# Substitutions in a minibinder against a GyrI-like domain

The starting design is a 94-residue helical minibinder that lays helices 1 and 3 against its target, a GyrI-like small molecule binding domain-containing protein from Actinomycetota. All structures and binding effects described here are computed, not measured.

Target sequence: MKMRPLEPPEDIQKMAESGGAGIKTVPAREVAYLVHKGPHSGLQDSFLKLMRWISENGYELMGPGEAVFHNDTITVKSEDDLITELRFPVRKKE

Starting design: MSREQIMEMVRAFIFMLADPRFYERTKGRDLSEEEKEEEMEKLEEEMEEVWEEGEERLEELAEEKGEDPEDAEFTEDDLEEVIDDLEAFWLSLQ

Modelled complex:
């Protein structure tokens, strides 16, 4: 998906502007996630479930979340078969 | 939850749903780059309107509790109500 409404992080913008390909190592960090099966119209409920889980397990958000589309409405027979993964970087509260 | 904490969750909701919304509006359309930019601008305006509506919903909830919005305490149920209302509001803008 290349049509994000948000600007990419600054380091990603620099890479795109240079036109160079490369490999980098990124630090591992914990990501809270939830895999949503079904129409995008149900994503608000999945968002709320994920936020509740994060809170109940003593985590706090560390940054913007993202939605990863594992398939799309062009390739599936039904919106019920759409798979969307919600992700938030988190850390455990002290 | 404070007003600040709820509005951070509202921000997370808005940004999480932005990509799916943009995808749904542009899928299967043969849009020029200018037309895609116009759709992005419309989405960004909607995102700001949803943010502002979230602020208004919290003021209304605080008033219902007899509290000052700056000092009010909100529950997870209040967050769920706000997010559900904002989803309906956002869909009405399309």
């Amino acid at each position: 998906m290349k049509m994000r409404p948000l600007e990419p992080p600054e380091d990603i913008q620099k890479m795109a502007e240079s036109g160079g390909a490369g490999i980098k190592t990124v630090p591992a960090r914990e990501v809270a996630y939830l895999v949503h099966k079904g129409p995008h119209s149900g994503l608000q409920d999945s968002f709320l479930k994920l936020m509740r889980w994060i809170s109940e397990n003593g985590y706090e958000l560390m940054g913007p979340g993202e939605a990863v589309f594992h398939n799309d409405t062009i390739t599936v027979k039904s919106e019920d078969d759409l798979i969307t993964e919600l992700r938030f970087p988190v850390r455990k509260k002290e | 939850m404070s007003r600040e904490q709820i509005m951070e969750m509202v921000r997370a909701f808005i940004f999480m749903l932005a990509d799916p919304r943009f995808y749904e509006r542009t899928k299967g359309r043969d849009l020029s780059e200018e037309e895609k930019e116009e759709e992005m601008e419309k989405l960004e305006e909607e995102m700001e309107e949803v943010w502002e509506e979230g602020e208004e919903r919290l003021e209304e909830l605080a008033e219902e509790k007899g509290e000052d919005p700056e000092d009010a305490e909100f529950t997870e149920d209040d967050l769920e109500e706000v997010i559900d209302d904002l989803e309906a509001f956002w869909l009405s803008l399309q």

On binder helix 1, Met9, Ala12, Phe13 and Met16 cover a hydrophobic patch that includes target Phe47, Met51, Leu86 and Phe88, while Asp19 and Pro20 meet target Phe69. Helix 3 runs along the target helix bearing Gln44, Leu48, Arg52 and Ser55. Each mutant is compared with the reference, the best design up to that point.

1. Glutamate 8 to arginine, in helix 1, is a large predicted gain for binding. Glu8 has no stable partner, whereas Arg8 lies against target Leu61 and hydrogen-bonds to its backbone. Arginine's long side chain can donate a bond that glutamate cannot, which probably helps. The binder also shifts, bringing Gln5 onto target Glu60 and Leu61 while Met16 gives up some packing. This mutant becomes the reference.

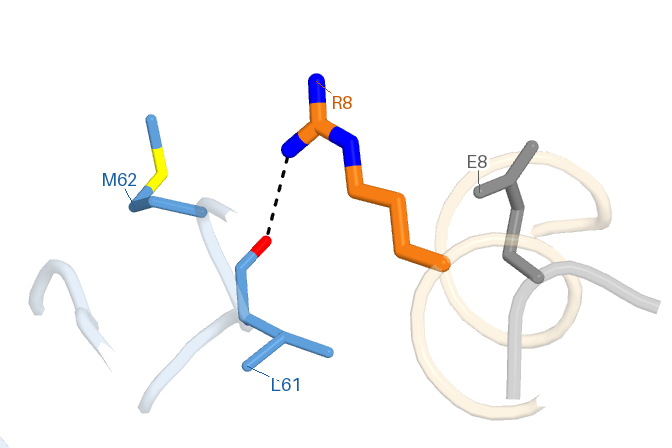
Glutamate 8 to arginine near target Leu61 and Met62, with the old side chain gray, the new one orange and target residues blue. In every panel, a dashed line is a polar contact in that particular model; the text goes by what most predictions agree on, which may be fewer bonds.

2. Taken together, glutamate 76 to threonine, leucine 79 to glutamine and isoleucine 83 to phenylalanine appear to disfavor binding in the model. All lie in helix 3. Thr76 loses the hydrogen bond to target Ser55, and Phe83 touches target Phe47 instead of Gln44. Gln79 trades packing against target Leu48 and Met51 for hydrogen bonds, possibly a poor exchange on a nonpolar surface, although its effect is not isolated.

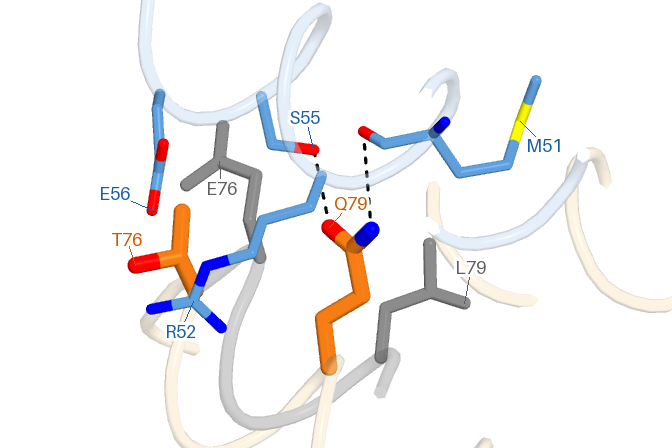
Glutamate 76 to threonine and leucine 79 to glutamine near target Met51, Arg52, Ser55 and Glu56, with the old binder superposed on the new pose.

3. With the reference as the baseline, tyrosine 23 to arginine, isoleucine 83 to valine and glutamate 87 to alanine raise predicted affinity. In helix 1, Arg23 gives up tyrosine's hydrogen bond to target Thr73 and only grazes Phe69. In helix 3, the smaller Val83 still rests on target Gln44 and Leu48, while Ala87 scarcely reaches Gln44. These thinner contacts do not explain the gain. All three substitutions are carried forward.

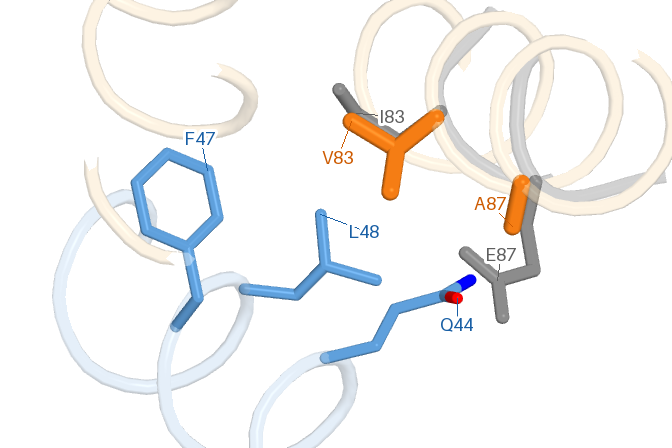
Isoleucine 83 to valine and glutamate 87 to alanine near target Gln44, Phe47 and Leu48.

4. The mutant combining arginine 8 to methionine, phenylalanine 15 to tyrosine and glutamate 48 to methionine is predicted to be a much weaker binder. Met8 still touches target Leu61, but neither it nor Gln5 hydrogen-bonds to that backbone, a plausible cause of the decline. Tyr15 in helix 1 loses a marginal contact with target Pro64, and binder position 48, in helix 2, has no lasting contact before or after.

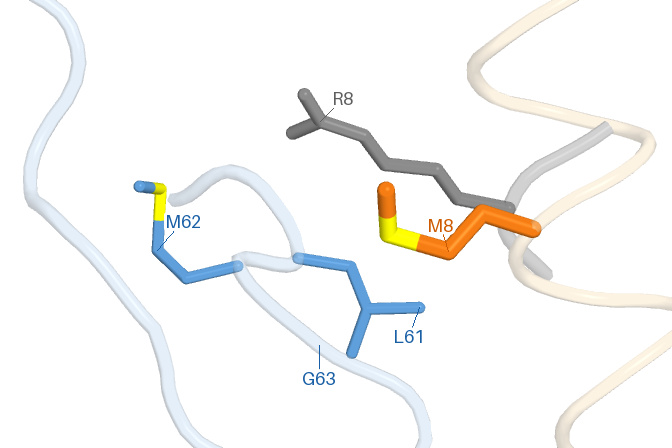
Arginine 8 to methionine near target Leu61, Met62 and Gly63.

5. With glutamine 5 to histidine, isoleucine 14 to threonine and valine 83 to glutamate, the binder is expected to bind far less tightly. It cannot be placed reliably, so its new contacts are unknown. In the reference, Gln5 bonds to the backbone of target Leu61, Ile14 has no regular target partner, and Val83 meets target Gln44 and Leu48. A charge beside that leucine may be costly.

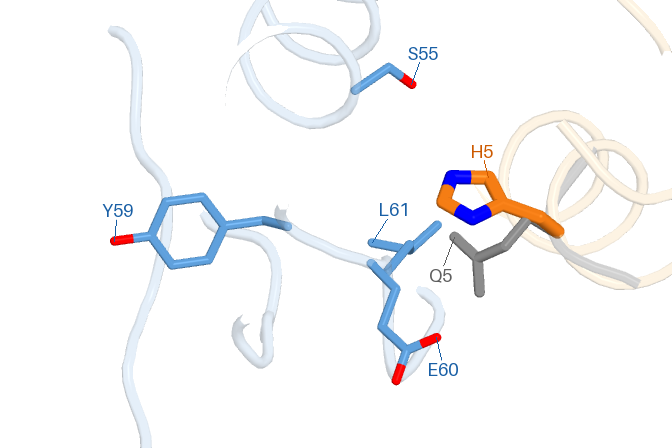
Glutamine 5 to histidine, superposed on the earlier pose, near target Ser55, Tyr59, Glu60 and Leu61.

6. Valine 50 to threonine, in helix 2, is a predicted loss for binding. Neither side chain engages the target consistently, and a new contact between binder Met47 and target Met3 does not account for the result. The added hydroxyl might disturb the binder's own packing.

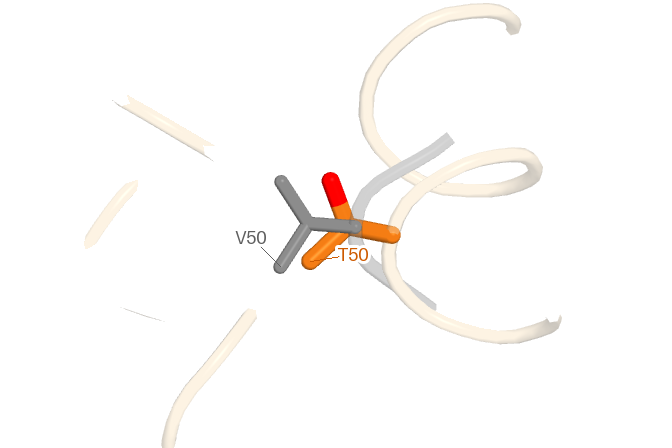
Valine 50 to threonine, with no target residue near enough to draw.

7. As a group, methionine 9 to isoleucine, methionine 47 to tyrosine and aspartate 77 to tyrosine appear to disfavor modelled binding strongly. No dependable pose emerges. In the reference, Met9 lies on target Met51 and Leu61, Met47 in helix 2 touches target Met1, and Asp77 in helix 3 forms a salt bridge with target Arg52. Tyrosine cannot keep that bridge, and branched isoleucine may fit less well than flexible methionine, but the effects cannot be separated.

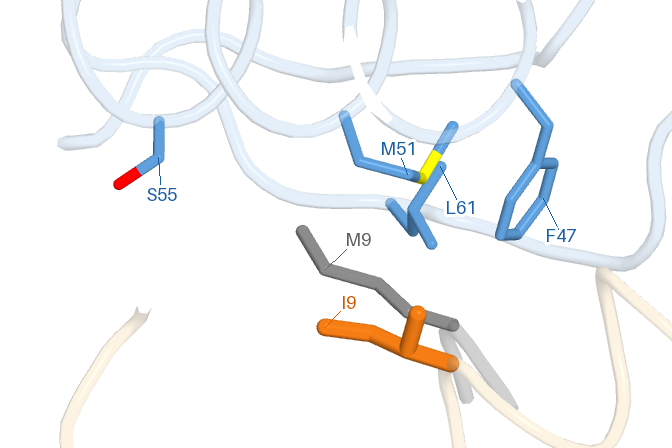
Methionine 9 to isoleucine near target Phe47, Met51, Ser55 and Leu61.

8. Relative to the reference, alanine 12 to valine, phenylalanine 13 to methionine and glutamate 76 to tryptophan sharply lower computed affinity. Val12 and Met13 stay on target Phe47 but lose Pro64 and Gln44, respectively, while Trp76 adds target Met51. The binder moves, and both Gln5 and Arg8 lose their bonds to the target Leu61 backbone. Extra bulk at the central position 12 may push helix 1 out of place.

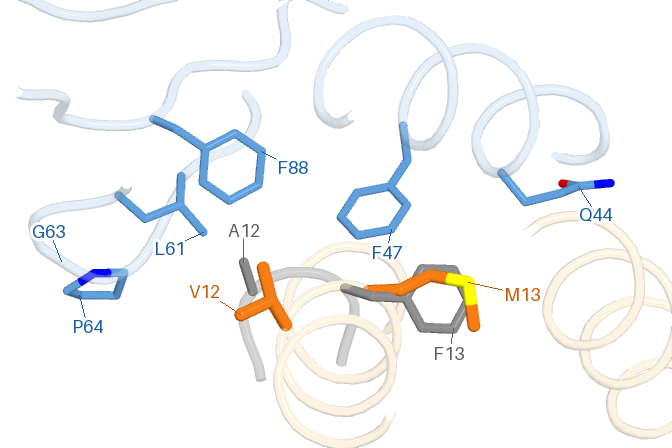
Alanine 12 to valine and phenylalanine 13 to methionine near target Gln44, Phe47, Pro64 and Phe88.

9. The mutant carrying arginine 8 to isoleucine, glutamate 76 to valine and aspartate 84 to glutamine is modelled as a weaker binder. Ile8 touches target Leu61 without bonding to its backbone. In helix 3, Val76 loses contact with target Ser55, and Gln84 lacks aspartate's hydrogen bond to target Gln44. As in mutant 4, the result suggests that packing alone at position 8 falls short.

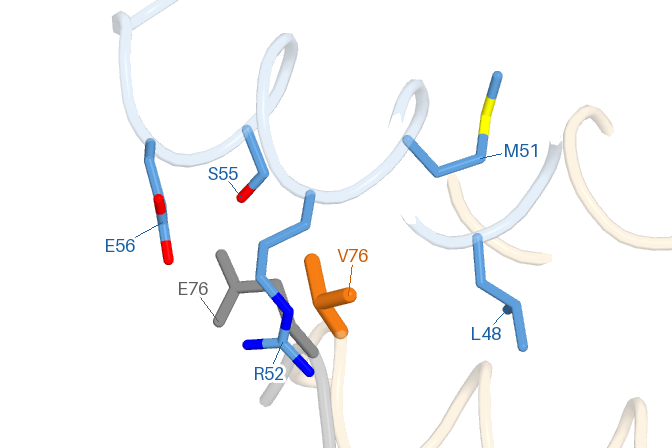
Glutamate 76 to valine near target Leu48, Met51, Arg52, Ser55 and Glu56.

10. With aspartate 19 to glutamine, proline 20 to valine and arginine 23 back to tyrosine, the binder is expected to bind more tightly. Previously these helix 1 positions reach only target Phe69. Now Gln19 hydrogen-bonds to the backbone of Ala67 in a target strand, Val20 and Tyr23 both meet target His40 and Phe69, and Tyr23 bonds to the target Asn71 backbone. Binder Glu24 gains a bond to target His40, although Asp77 and Glu80 lose their salt bridges to target Arg52. Glutamine's reach and a helix freed of proline may both contribute. This mutant becomes the reference.

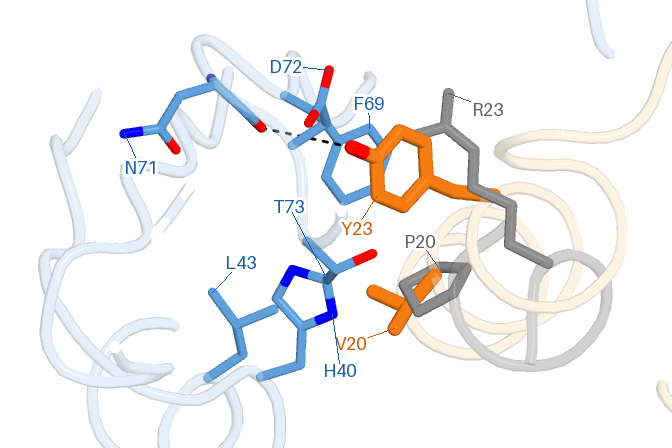
Arginine 23 to tyrosine and proline 20 to valine near target His40, Phe69, Asn71 and Asp72.

11. Phenylalanine 15 to histidine is predicted to be binding-neutral. Either ring rests against Pro64 in a target loop, suggesting that this contact tolerates a more polar side chain. The reference keeps Phe15.

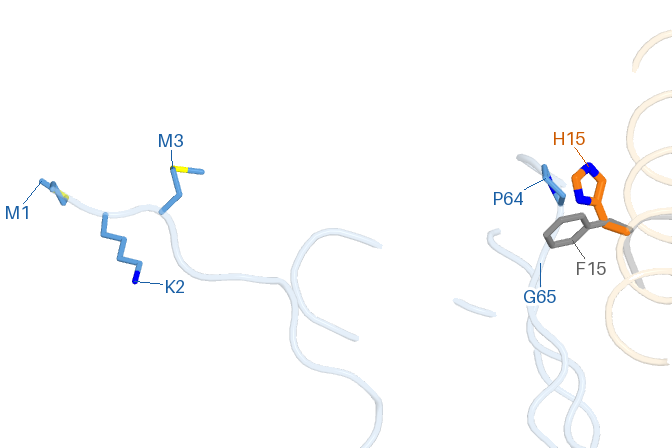
Phenylalanine 15 to histidine near target Met1, Met3, Pro64 and Gly65.

12. Taken on its own, glycine 28 to aspartate appears binding-neutral in the model. Gly28, in the loop after helix 1, only brushes target Ile74, and Asp28 finds no stable partner, so little seems to be at stake. The substitution is not kept.

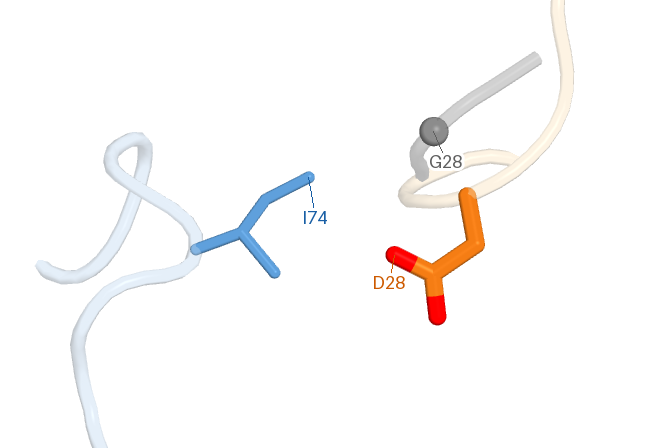
Glycine 28 to aspartate near target Ile74.

13. Against the reference, tyrosine 23 to arginine, lysine 27 to glutamate and glutamate 76 to isoleucine keep predicted affinity near baseline. Arg23 retains target Phe69 and the Asn71 backbone bond but loses His40 and Asp72. Binder loop position 27 exchanges a salt bridge with target Asp72 for hydrogen bonds to Thr73. Ile76 trades the bond to target Ser55 for packing on Met51, and binder Asp77 again pairs with target Arg52. Gains and losses may cancel, and the reference stands.

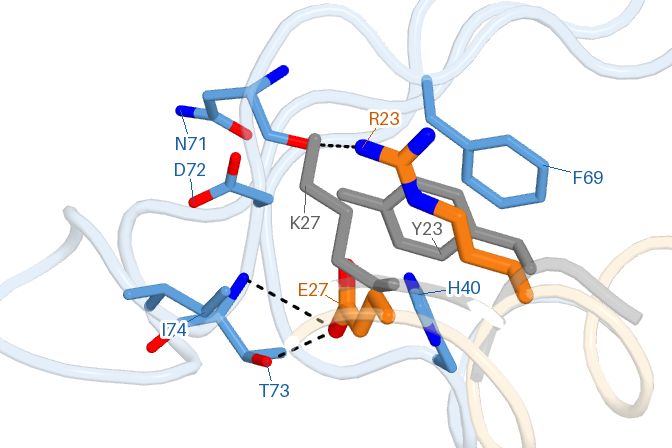
Tyrosine 23 to arginine and lysine 27 to glutamate near target His40, Phe69, Asn71, Asp72 and Thr73.

14. The glutamine 5 to glutamate mutant is predicted to be about as effective a binder as the reference. Gln5, early in helix 1, no longer has a persistent contact, whereas Glu5 forms a salt bridge with target Lys93. Such a peripheral pair may add little because water competes for both charges. Gln5 stays.

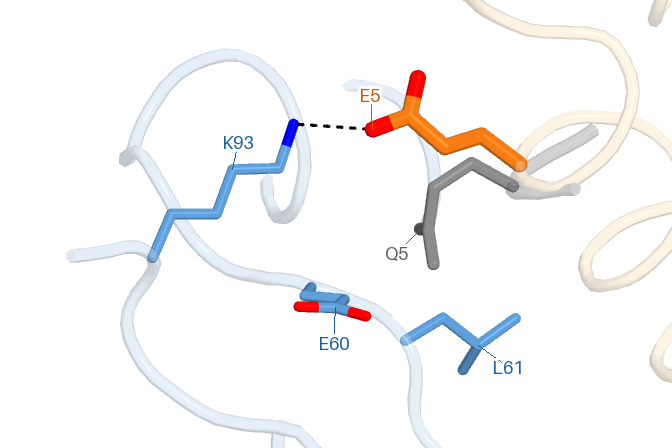
Glutamine 5 to glutamate near target Glu60, Leu61 and Lys93.

15. With tyrosine 23 to methionine, lysine 27 to arginine and glutamate 76 to lysine, the binder is expected to bind about as tightly. Met23 keeps only target Phe69, Arg27 moves from target Asp72 to Thr73 and Ile74, and Lys76 stays against target Arg52 without bonding to Ser55. Even a charge reversal is tolerated in this combination, which suggests adaptable sites. The reference is unchanged.

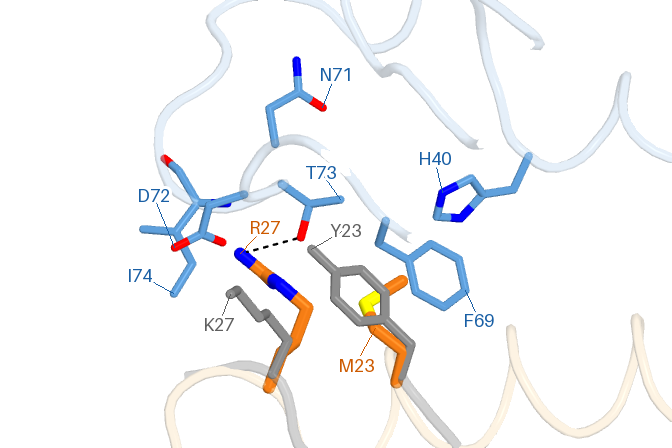
Tyrosine 23 to methionine and lysine 27 to arginine near target Phe69, Asp72, Thr73 and Ile74.

16. Combining glutamine 5 to phenylalanine, phenylalanine 15 to methionine and glutamate 80 to serine is computed to be binding-neutral. Phe5 gains contact with target Glu60, Met15 takes over the packing on target Pro64, and the short Ser80 in helix 3 hardly reaches target Leu48. These exchanges seem to be minor, and none is carried forward.

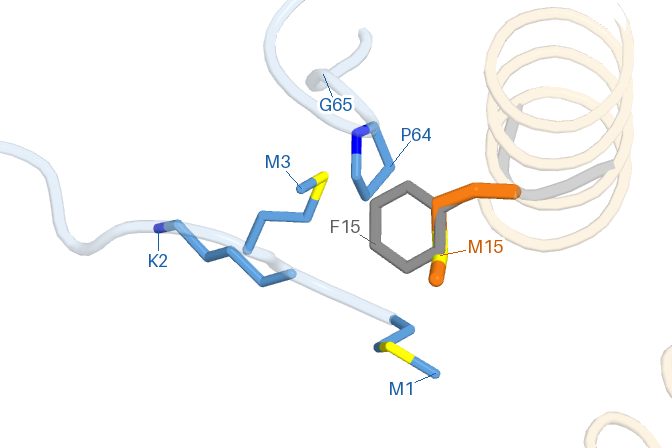
Phenylalanine 15 to methionine near target Met1, Met3, Pro64 and Gly65.

17. By itself, glutamine 5 to arginine appears neutral for predicted binding. Unlike the unengaged Gln5, Arg5 hydrogen-bonds to target Ser55, but it also approaches the like charge of target Lys93, and binder Arg8 loses its packing on target Leu61. These effects may offset one another, and the reference is retained.

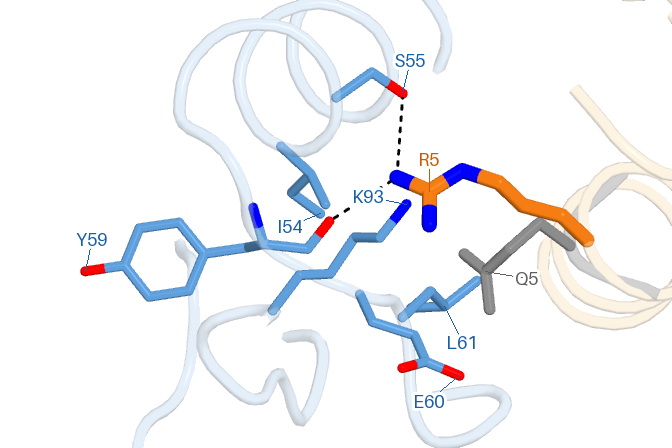
Glutamine 5 to arginine near target Ser55, Glu60, Leu61 and Lys93.

The best design overall is mutant 10, which has a confidently modelled interface and is predicted to bind far better than the starting design. It differs from the start by Arg8, Gln19, Val20, Val83 and Ala87.

Final design: MSREQIMRMVRAFIFMLAQVRFYERTKGRDLSEEEKEEEMEKLEEEMEEVWEEGEERLEELAEEKGEDPEDAEFTEDDLEEVVDDLAAFWLSLQ

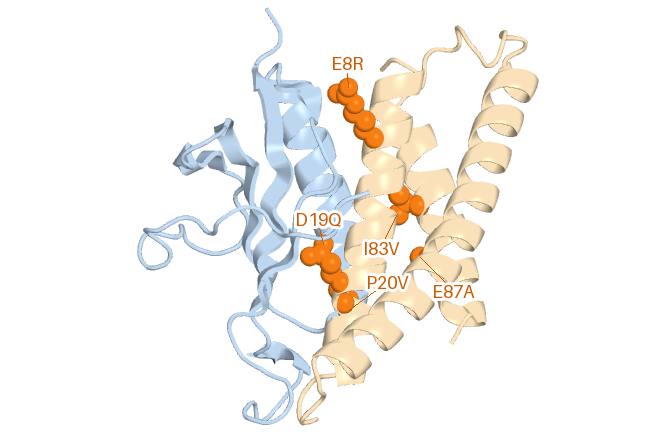
The final complex, with the target pale blue, the binder pale orange and side chains that differ from the start as orange spheres.

Against this target, the predictions favor a helix with a hydrophobic center and hydrogen bonds to the target backbone on either side. Binder Met9, a small Ala12, Phe13 and Met16 cover the patch around target Phe47, although none is tested alone. On one side, position 8 favors a long donor that reaches target Leu61, and arginine there is the only gain traced to a single substitution. On the other, a polar Gln19, nonpolar Val20 and aromatic Tyr23 are favored as a group around target Ala67, Phe69 and His40. Helix 3 adds aliphatic Leu79 and Val83 against target Leu48. Binder positions 5, 15, 23, 27, 28 and 76 accept alternatives in the final background, with no clear benefit from new contacts. The predictions argue against threonine at binder position 50 and, less certainly because these come in combinations, against nonpolar residues at 8, branching at 9, added bulk at 12, and polar or charged residues at 79 and 83.